# Mutating a minibinder against a DUF6438 domain-containing protein

The starting design is a helical, 75-residue minibinder that rests its second and third helices against the loops and strands of its target, a DUF6438 domain-containing protein from a Flavobacteriales bacterium. All structures and binding effects described here are computed, not measured.

Target sequence: MRTIVSLTTAALLLIGAGCGNTAKSTAGPGDEDASMYGGPNPTDSLFFSIERTPCFGKCPAYRIKVYRSGYATYEGISNVERLGQNRAWVGKDTLALLLKEAEAIGYFDLQDSYDRQVTDIPSTRLRMVSGARDKSILARAGVPPELKAFALRADELLLPMAWKRAPELGQ

Starting binder: NPEIDRVIRELETLLRKVRAGEPFSREELEKALDRGKSRIRYFQKRYGPDNEQVQKAGEAYVIAKQAVEKYLAAQ

A model of the two together, with the target as the first chain:
Amino acid sequence: MRTIVSLTTAALLLIGAGCGNTAKSTAGPGDEDASMYGGPNPTDSLFFSIERTPCFGKCPAYRIKVYRSGYATYEGISNVERLGQNRAWVGKDTLALLLKEAEAIGYFDLQDSYDRQVTDIPSTRLRMVSGARDKSILARAGVPPELKAFALRADELLLPMAWKRAPELGQ
Amino acid sequence: NPEIDRVIRELETLLRKVRAGEPFSREELEKALDRGKSRIRYFQKRYGPDNEQVQKAGEAYVIAKQAVEKYLAAQ
């Protein structure tokens, strides 16, 4: 018979009591009807996006959009495990982490473009919106190491999520 | 830009034919992909690699390339 000391675990649940901070967990896939069938609610707005464009080799290519509600879309283009249109729900802690890490590298003060006219290499396109700050960056060549690291961090946070195939619509 | 749109349509036609199982030699498929790649590289230099139509052409190319690779592996 395994004996588990469960009494101390119950006390920890009370500390987490009741703040609206757990309200994000009540926003399951069914709570956002528009997110189930065709996209975000009309009042939702983009929070973050990352796009990796194709190269002539085997570069993973995809687009991810994350809305303020946590609704997210993923489009797998090529050289990725998951192809086509997919959607998931991103937790509010993950949205907060993305913004915090962007601010830590001074994302909103970076250049709009890091590019050279070089063929055969992919671009990374980023956008983040926070209040009045709306910053899009094209990152192709001469990319600051901290921006490259942030883009990889976004991959680490978003790609492993439970992406579900979206219904095929007449696009 | 109609030149870029034409390349997109050509790559989409190639994709459709390959997926339908139309007969092709390896040489025919490799030449078609090389031609598409060269024209897209020209558009990247002329219009910029981040031009929206140029990027759509690049997407059409990689999708067609994947289908060609699958076709050739099945022979």

The binder's K37 and I40 (helix 2) and Y61 (helix 3) gather around F56 in a target loop, while binder R41 pairs with target D120. D50, in the loop between these helices, lies against target R125 and L138. Along helix 3, E59 forms a salt bridge with target R63, and V62 sits on target P54 and S78. Every mutation below is in the binder, and each variant is compared with its parent, the best design so far.

## 1. R41L+G58L

R41 touches target T119 as well as D120, while G58, in helix 3, only grazes target P54. Predicted binding is greatly improved, and this variant becomes the parent. L41 trades the salt bridge for contact with target F56, and L58 lies across target P54, C55 and F56. Burying this nonpolar loop probably drives the gain, though neither leucine is tested alone.

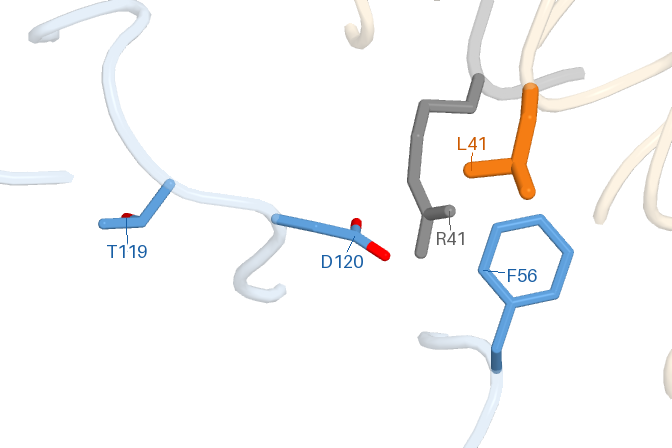
R41L beside target F56, T119 and D120, with the old side chain in gray, the new one in orange and target residues in blue. Each close-up shows one of several predicted models, with close polar atoms joined by dashes; the description keeps to bonds found in a majority of the models.

## 2. V62H

V62 presents a small, branched side chain to target P54 and S78. Histidine here sharply reduces predicted binding, so the parent stays. The complex cannot be modelled reliably, but a larger, more polar ring may fit poorly against the proline.

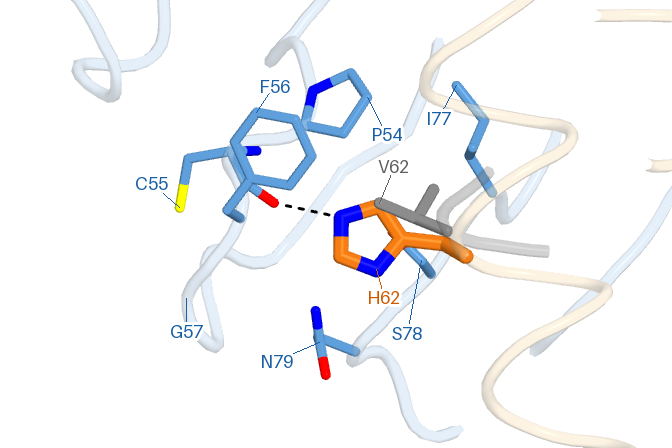
V62H with target P54 through G57, and I77 through N79.

## 3. Q44L+E59L

In the parent, Q44 of helix 2 touches target F56. E59 bridges to target R63 and rests on target P54 and I77, near the target's similarly charged E51. Predicted binding is greatly reduced, and both mutations are dropped. The binder shifts, with L44 meeting target F56 and T119, and L59 keeping only target I77. Losing the salt bridge plausibly costs more than relieving the repulsion gains, although Q44L may contribute.

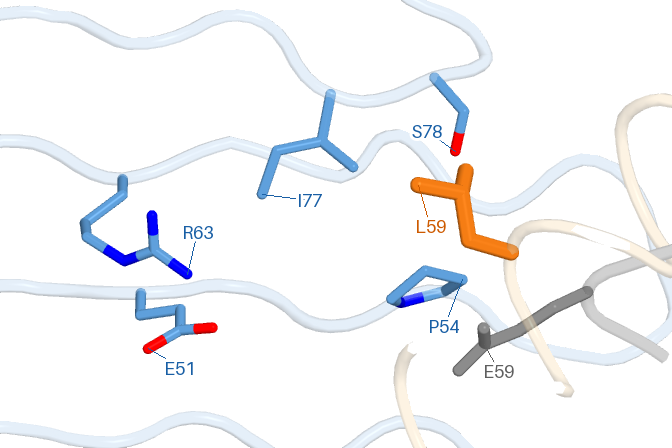
E59L among target E51, P54, R63, I77 and S78.

## 4. D50T

Loop residue D50 now forms salt bridges with target R125 and R140 and hydrogen-bonds to target S123, but also lies near the target's acidic D115. Threonine improves predicted binding and is carried forward. T50 retains the backbone hydrogen bond to target R125 and the packing against target L138, while binder Q55 gains hydrogen bonds to target E51 and R125. Less repulsion and these new bonds seem to outweigh the lost salt bridges.

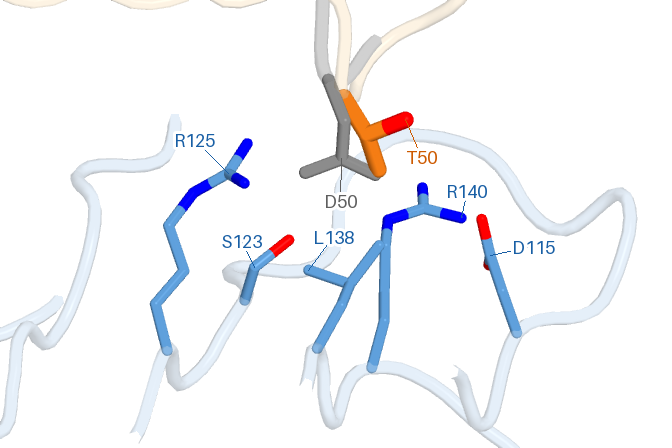
D50T near target D115, S123, R125, L138 and R140.

## 5. K56D+E59F

K56, in helix 3, has no consistent target partner, whereas E59 pairs with target R63. The result is a large reduction in predicted binding, and the parent is kept. No dependable binding arrangement emerges. Phenylalanine cannot replace the salt bridge, which is a plausible cause, but the charge reversal at binder position 56 could also matter.

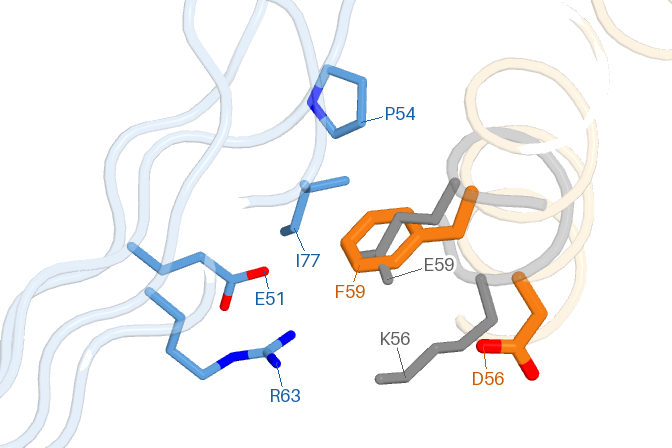
K56D+E59F with target E51, P54, R63 and I77.

## 6. K37R

K37 lies against the ring of target F56. With arginine, predicted binding is essentially unchanged, so lysine stays. R37 makes the same contact, suggesting that either long, positively charged side chain can cover the ring.

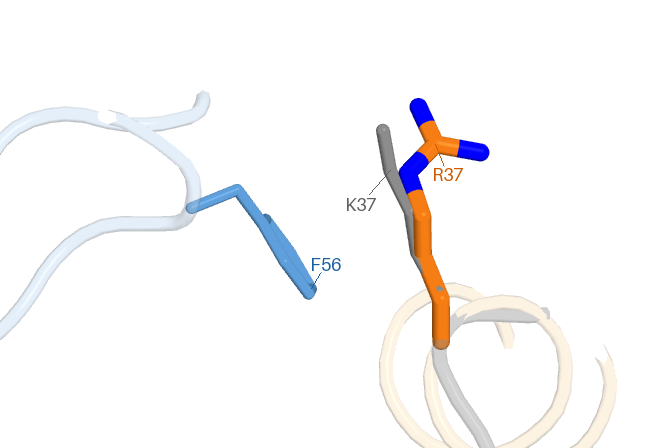
K37R next to target F56.

## 7. K65R+Q66R

Further along helix 3, K65 makes no lasting contact, while Q66 touches target S78 and hydrogen-bonds to the backbone of target N79. Predicted binding is improved, making this the new parent. R65 hydrogen-bonds to the backbone of target F56 and G57, and R66 moves onto target L83. Arginine's guanidinium group suits exposed backbone carbonyls, which may explain the gain, but either mutation could be responsible.

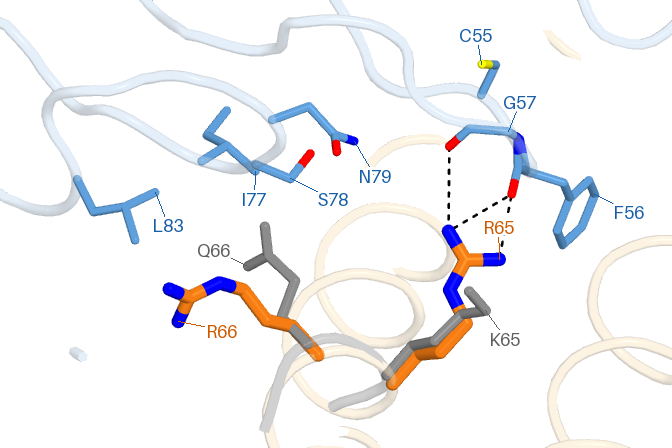
K65R+Q66R with nearby target residues, including F56, G57, S78, N79 and L83.

## 8. Q44W+E59K

Q44 now only brushes target F56, and E59 still sits near target E51 and R63. Together the mutations strongly reduce predicted binding, and neither is kept. W44 touches target T119. K59 finds a salt bridge with target E75 but brings a positive charge close to target R63, and binder Q55 loses its hydrogen bonds. The new ion pair apparently fails to offset this disruption, though the tryptophan's share is unknown.

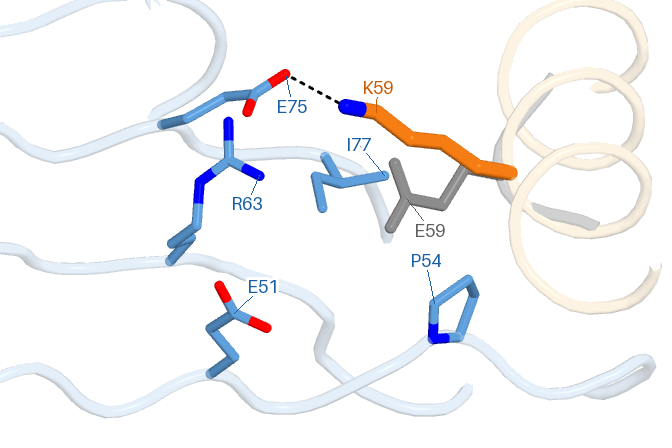
E59K among target E51, P54, R63, E75 and I77.

## 9. K37W+E52Q

K37 flanks target F56, and E52, early in helix 3, forms a salt bridge with target R125. Predicted binding is far lower, leaving the parent in place. The binder docks differently: W37 lies on target E51, Y62, R63, E75 and I77, while Q52 has no stable partner. Tryptophan may favor this other patch just as the missing salt bridge loosens the original placement.

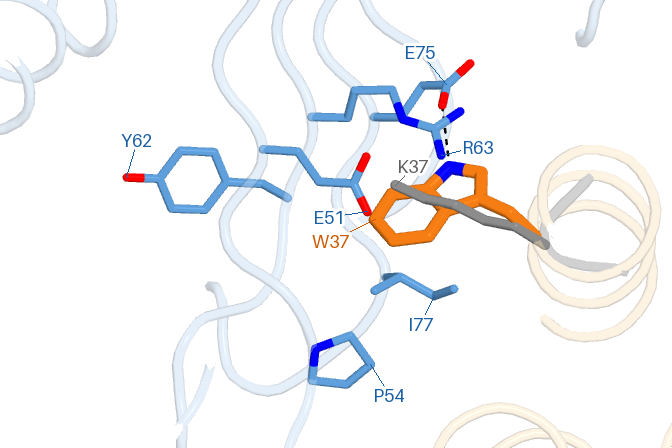
K37W near target E51, P54, Y62, R63, E75 and I77, with the parent superimposed on the new pose.

## 10. V62W

V62 remains tucked against target P54 and S78. Predicted binding is heavily reduced with tryptophan, so valine is retained. W62 hydrogen-bonds to the backbone of target C55 and touches target S78 and N79, but leaves the proline. Binder I63 loses target I77, and binder Q55 and R65 lose their bonds to target E51 and F56, respectively. As with histidine, the ring is probably too bulky.

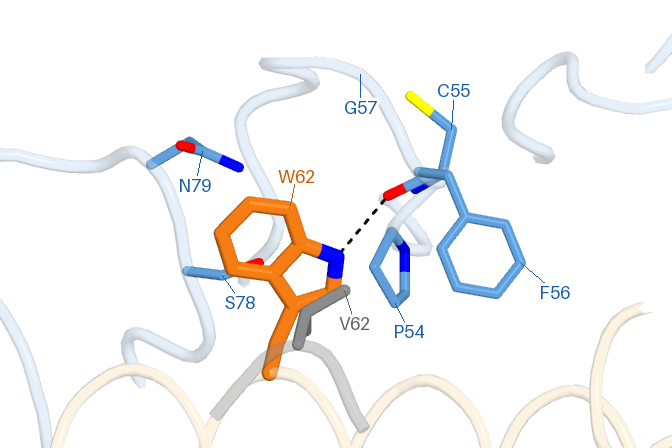
V62W beside target P54 through G57, S78 and N79.

## 11. Q55V+L58K

Q55, in helix 3, hydrogen-bonds to target E51 and R125 and touches target T53, while L58 covers target P54, C55 and F56. This variant shows greatly reduced predicted binding and is set aside. V55 keeps only target T53, and K58 only target F56. Lost hydrogen bonds and a charge placed on a nonpolar patch could each be to blame.

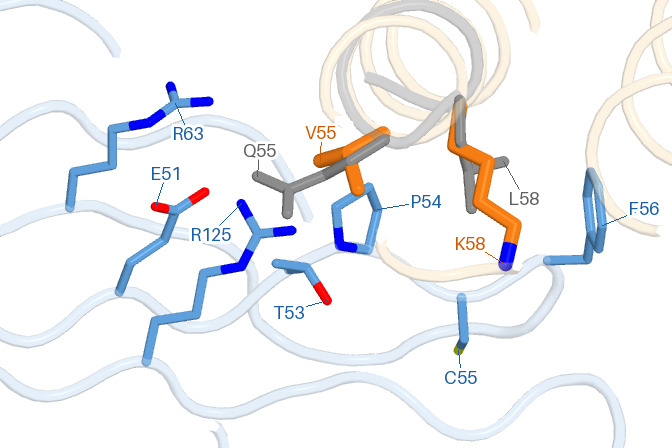
Q55V+L58K with target E51, T53 through F56, R63 and R125.

## 12. Q55Y

Here Q55, the partner of target E51 and R125, is mutated alone. Predicted binding is reduced, and glutamine stays. Y55 leans on target T53 and R125 and hydrogen-bonds to target S123, while binder T50 loses its backbone bond to target R125. Glutamine's compact amide, both donor and acceptor, seems better suited to linking an acidic and a basic residue.

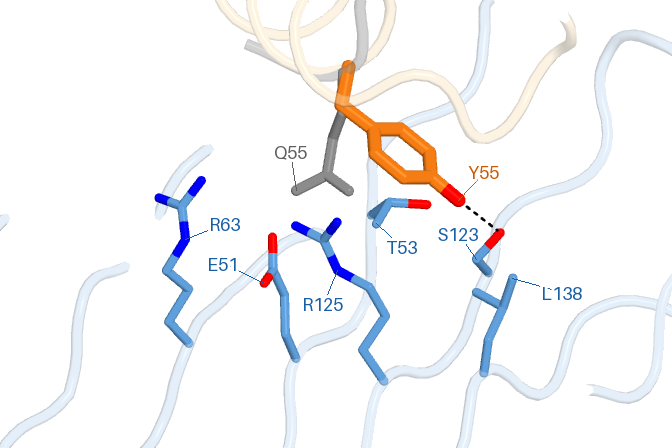
Q55Y among target E51, T53, R63, S123, R125 and L138.

## 13. I40F+E59W

I40 helps enclose target F56, and E59 contacts target P54, R63 and I77. A steep reduction in predicted binding follows, so the parent stands. The binder's placement is too uncertain to assign contacts. Every variant that replaces E59 fares badly, which points to its salt bridge, although each also carries another mutation.

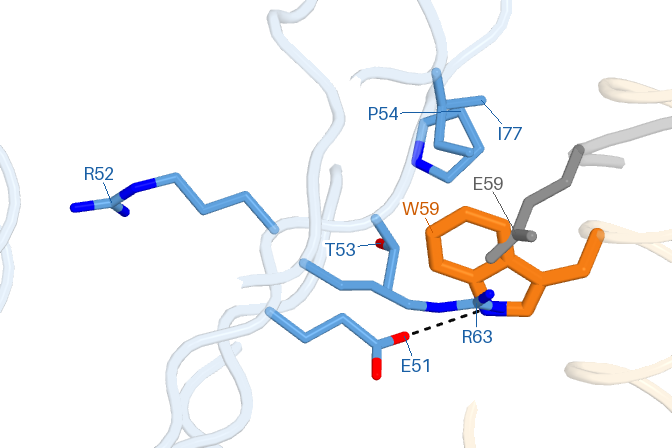
E59W with target E51 through P54, R63 and I77.

## 14. L41M+Y61F

L41 and Y61 meet target F56 from neighboring helices. Predicted binding is about the same, and the parent is retained. M41 and F61 both preserve that contact, suggesting that nonpolar coverage matters more here than the exact side chain or tyrosine's hydroxyl.

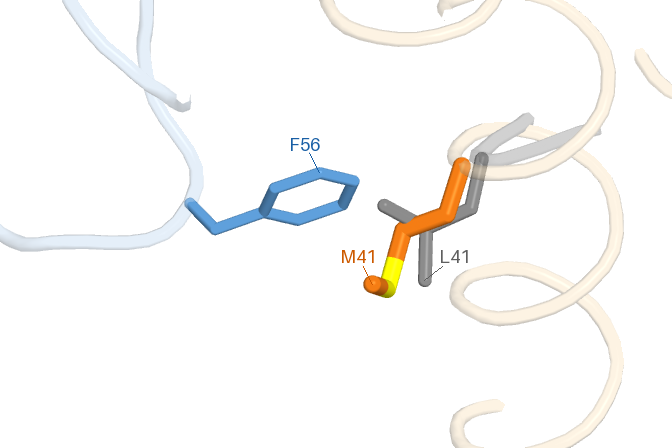
L41M beside target F56.

## 15. E52F+V62A

E52 pairs with target R125, and V62 spans target P54 and S78. Predicted binding is much reduced, and the pair is discarded. F52 finds no regular contact, while A62 reaches target P54 but no longer S78. Both the lost salt bridge and the thinner packing may contribute.

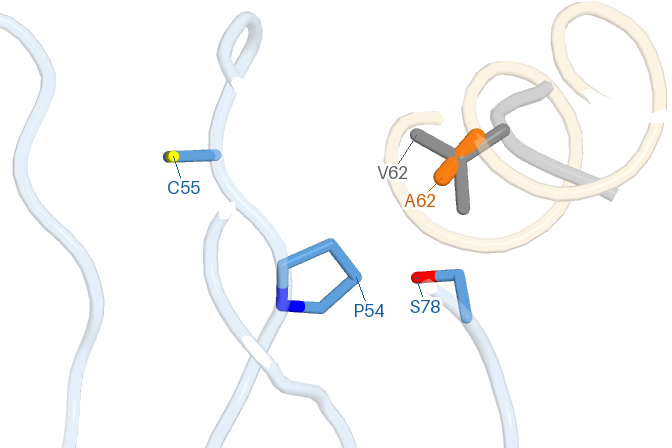
V62A near target P54, C55 and S78.

## The final design and what the predictions favor

The best design is variant 7, which carries R41L+D50T+G58L+K65R+Q66R. Its predicted binding is greatly improved over the start, and its interface is modelled with confidence.

Final binder: NPEIDRVIRELETLLRKVRAGEPFSREELEKALDRGKSRILYFQKRYGPTNEQVQKALEAYVIARRAVEKYLAAQ

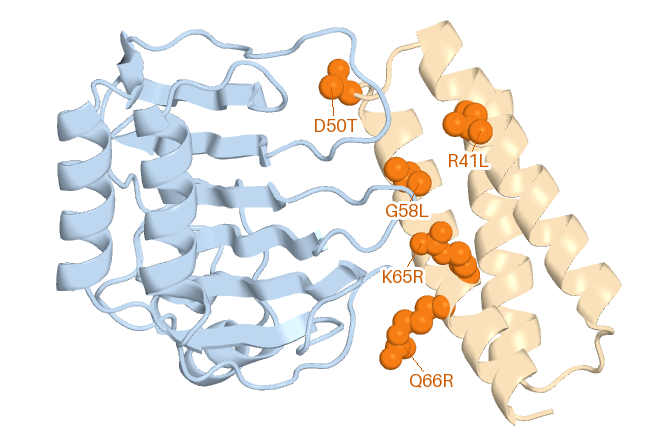
The final complex, with the target in pale blue, the binder in pale orange and side chains that differ from the start as orange spheres.

The predictions favor a nonpolar cradle for the target's P54–F56 loop, built from binder I40, L41, L58, Y61 and the hydrocarbon stem of K37. Conservative swaps at 37, 41 and 61 are tolerated. Binder position 62 appears to need a compact hydrophobic side chain, with valine the best of those tried.

Around this core, they favor matched polar partners: binder E52 for target R125, binder E59 for target R63, and binder Q55 for target E51 and R125. Neutral threonine is preferred to aspartate at binder position 50, near target D115. Arginines at 65 and 66, tested only together, extend the interface to the target's loop backbone and L83.

The clearest things to avoid in the binder are bulky rings at 62 and tyrosine at 55. Paired mutations also argue, less directly, against removing either glutamate or introducing tryptophan at 37, valine at 55, lysine at 58 or alanine at 62.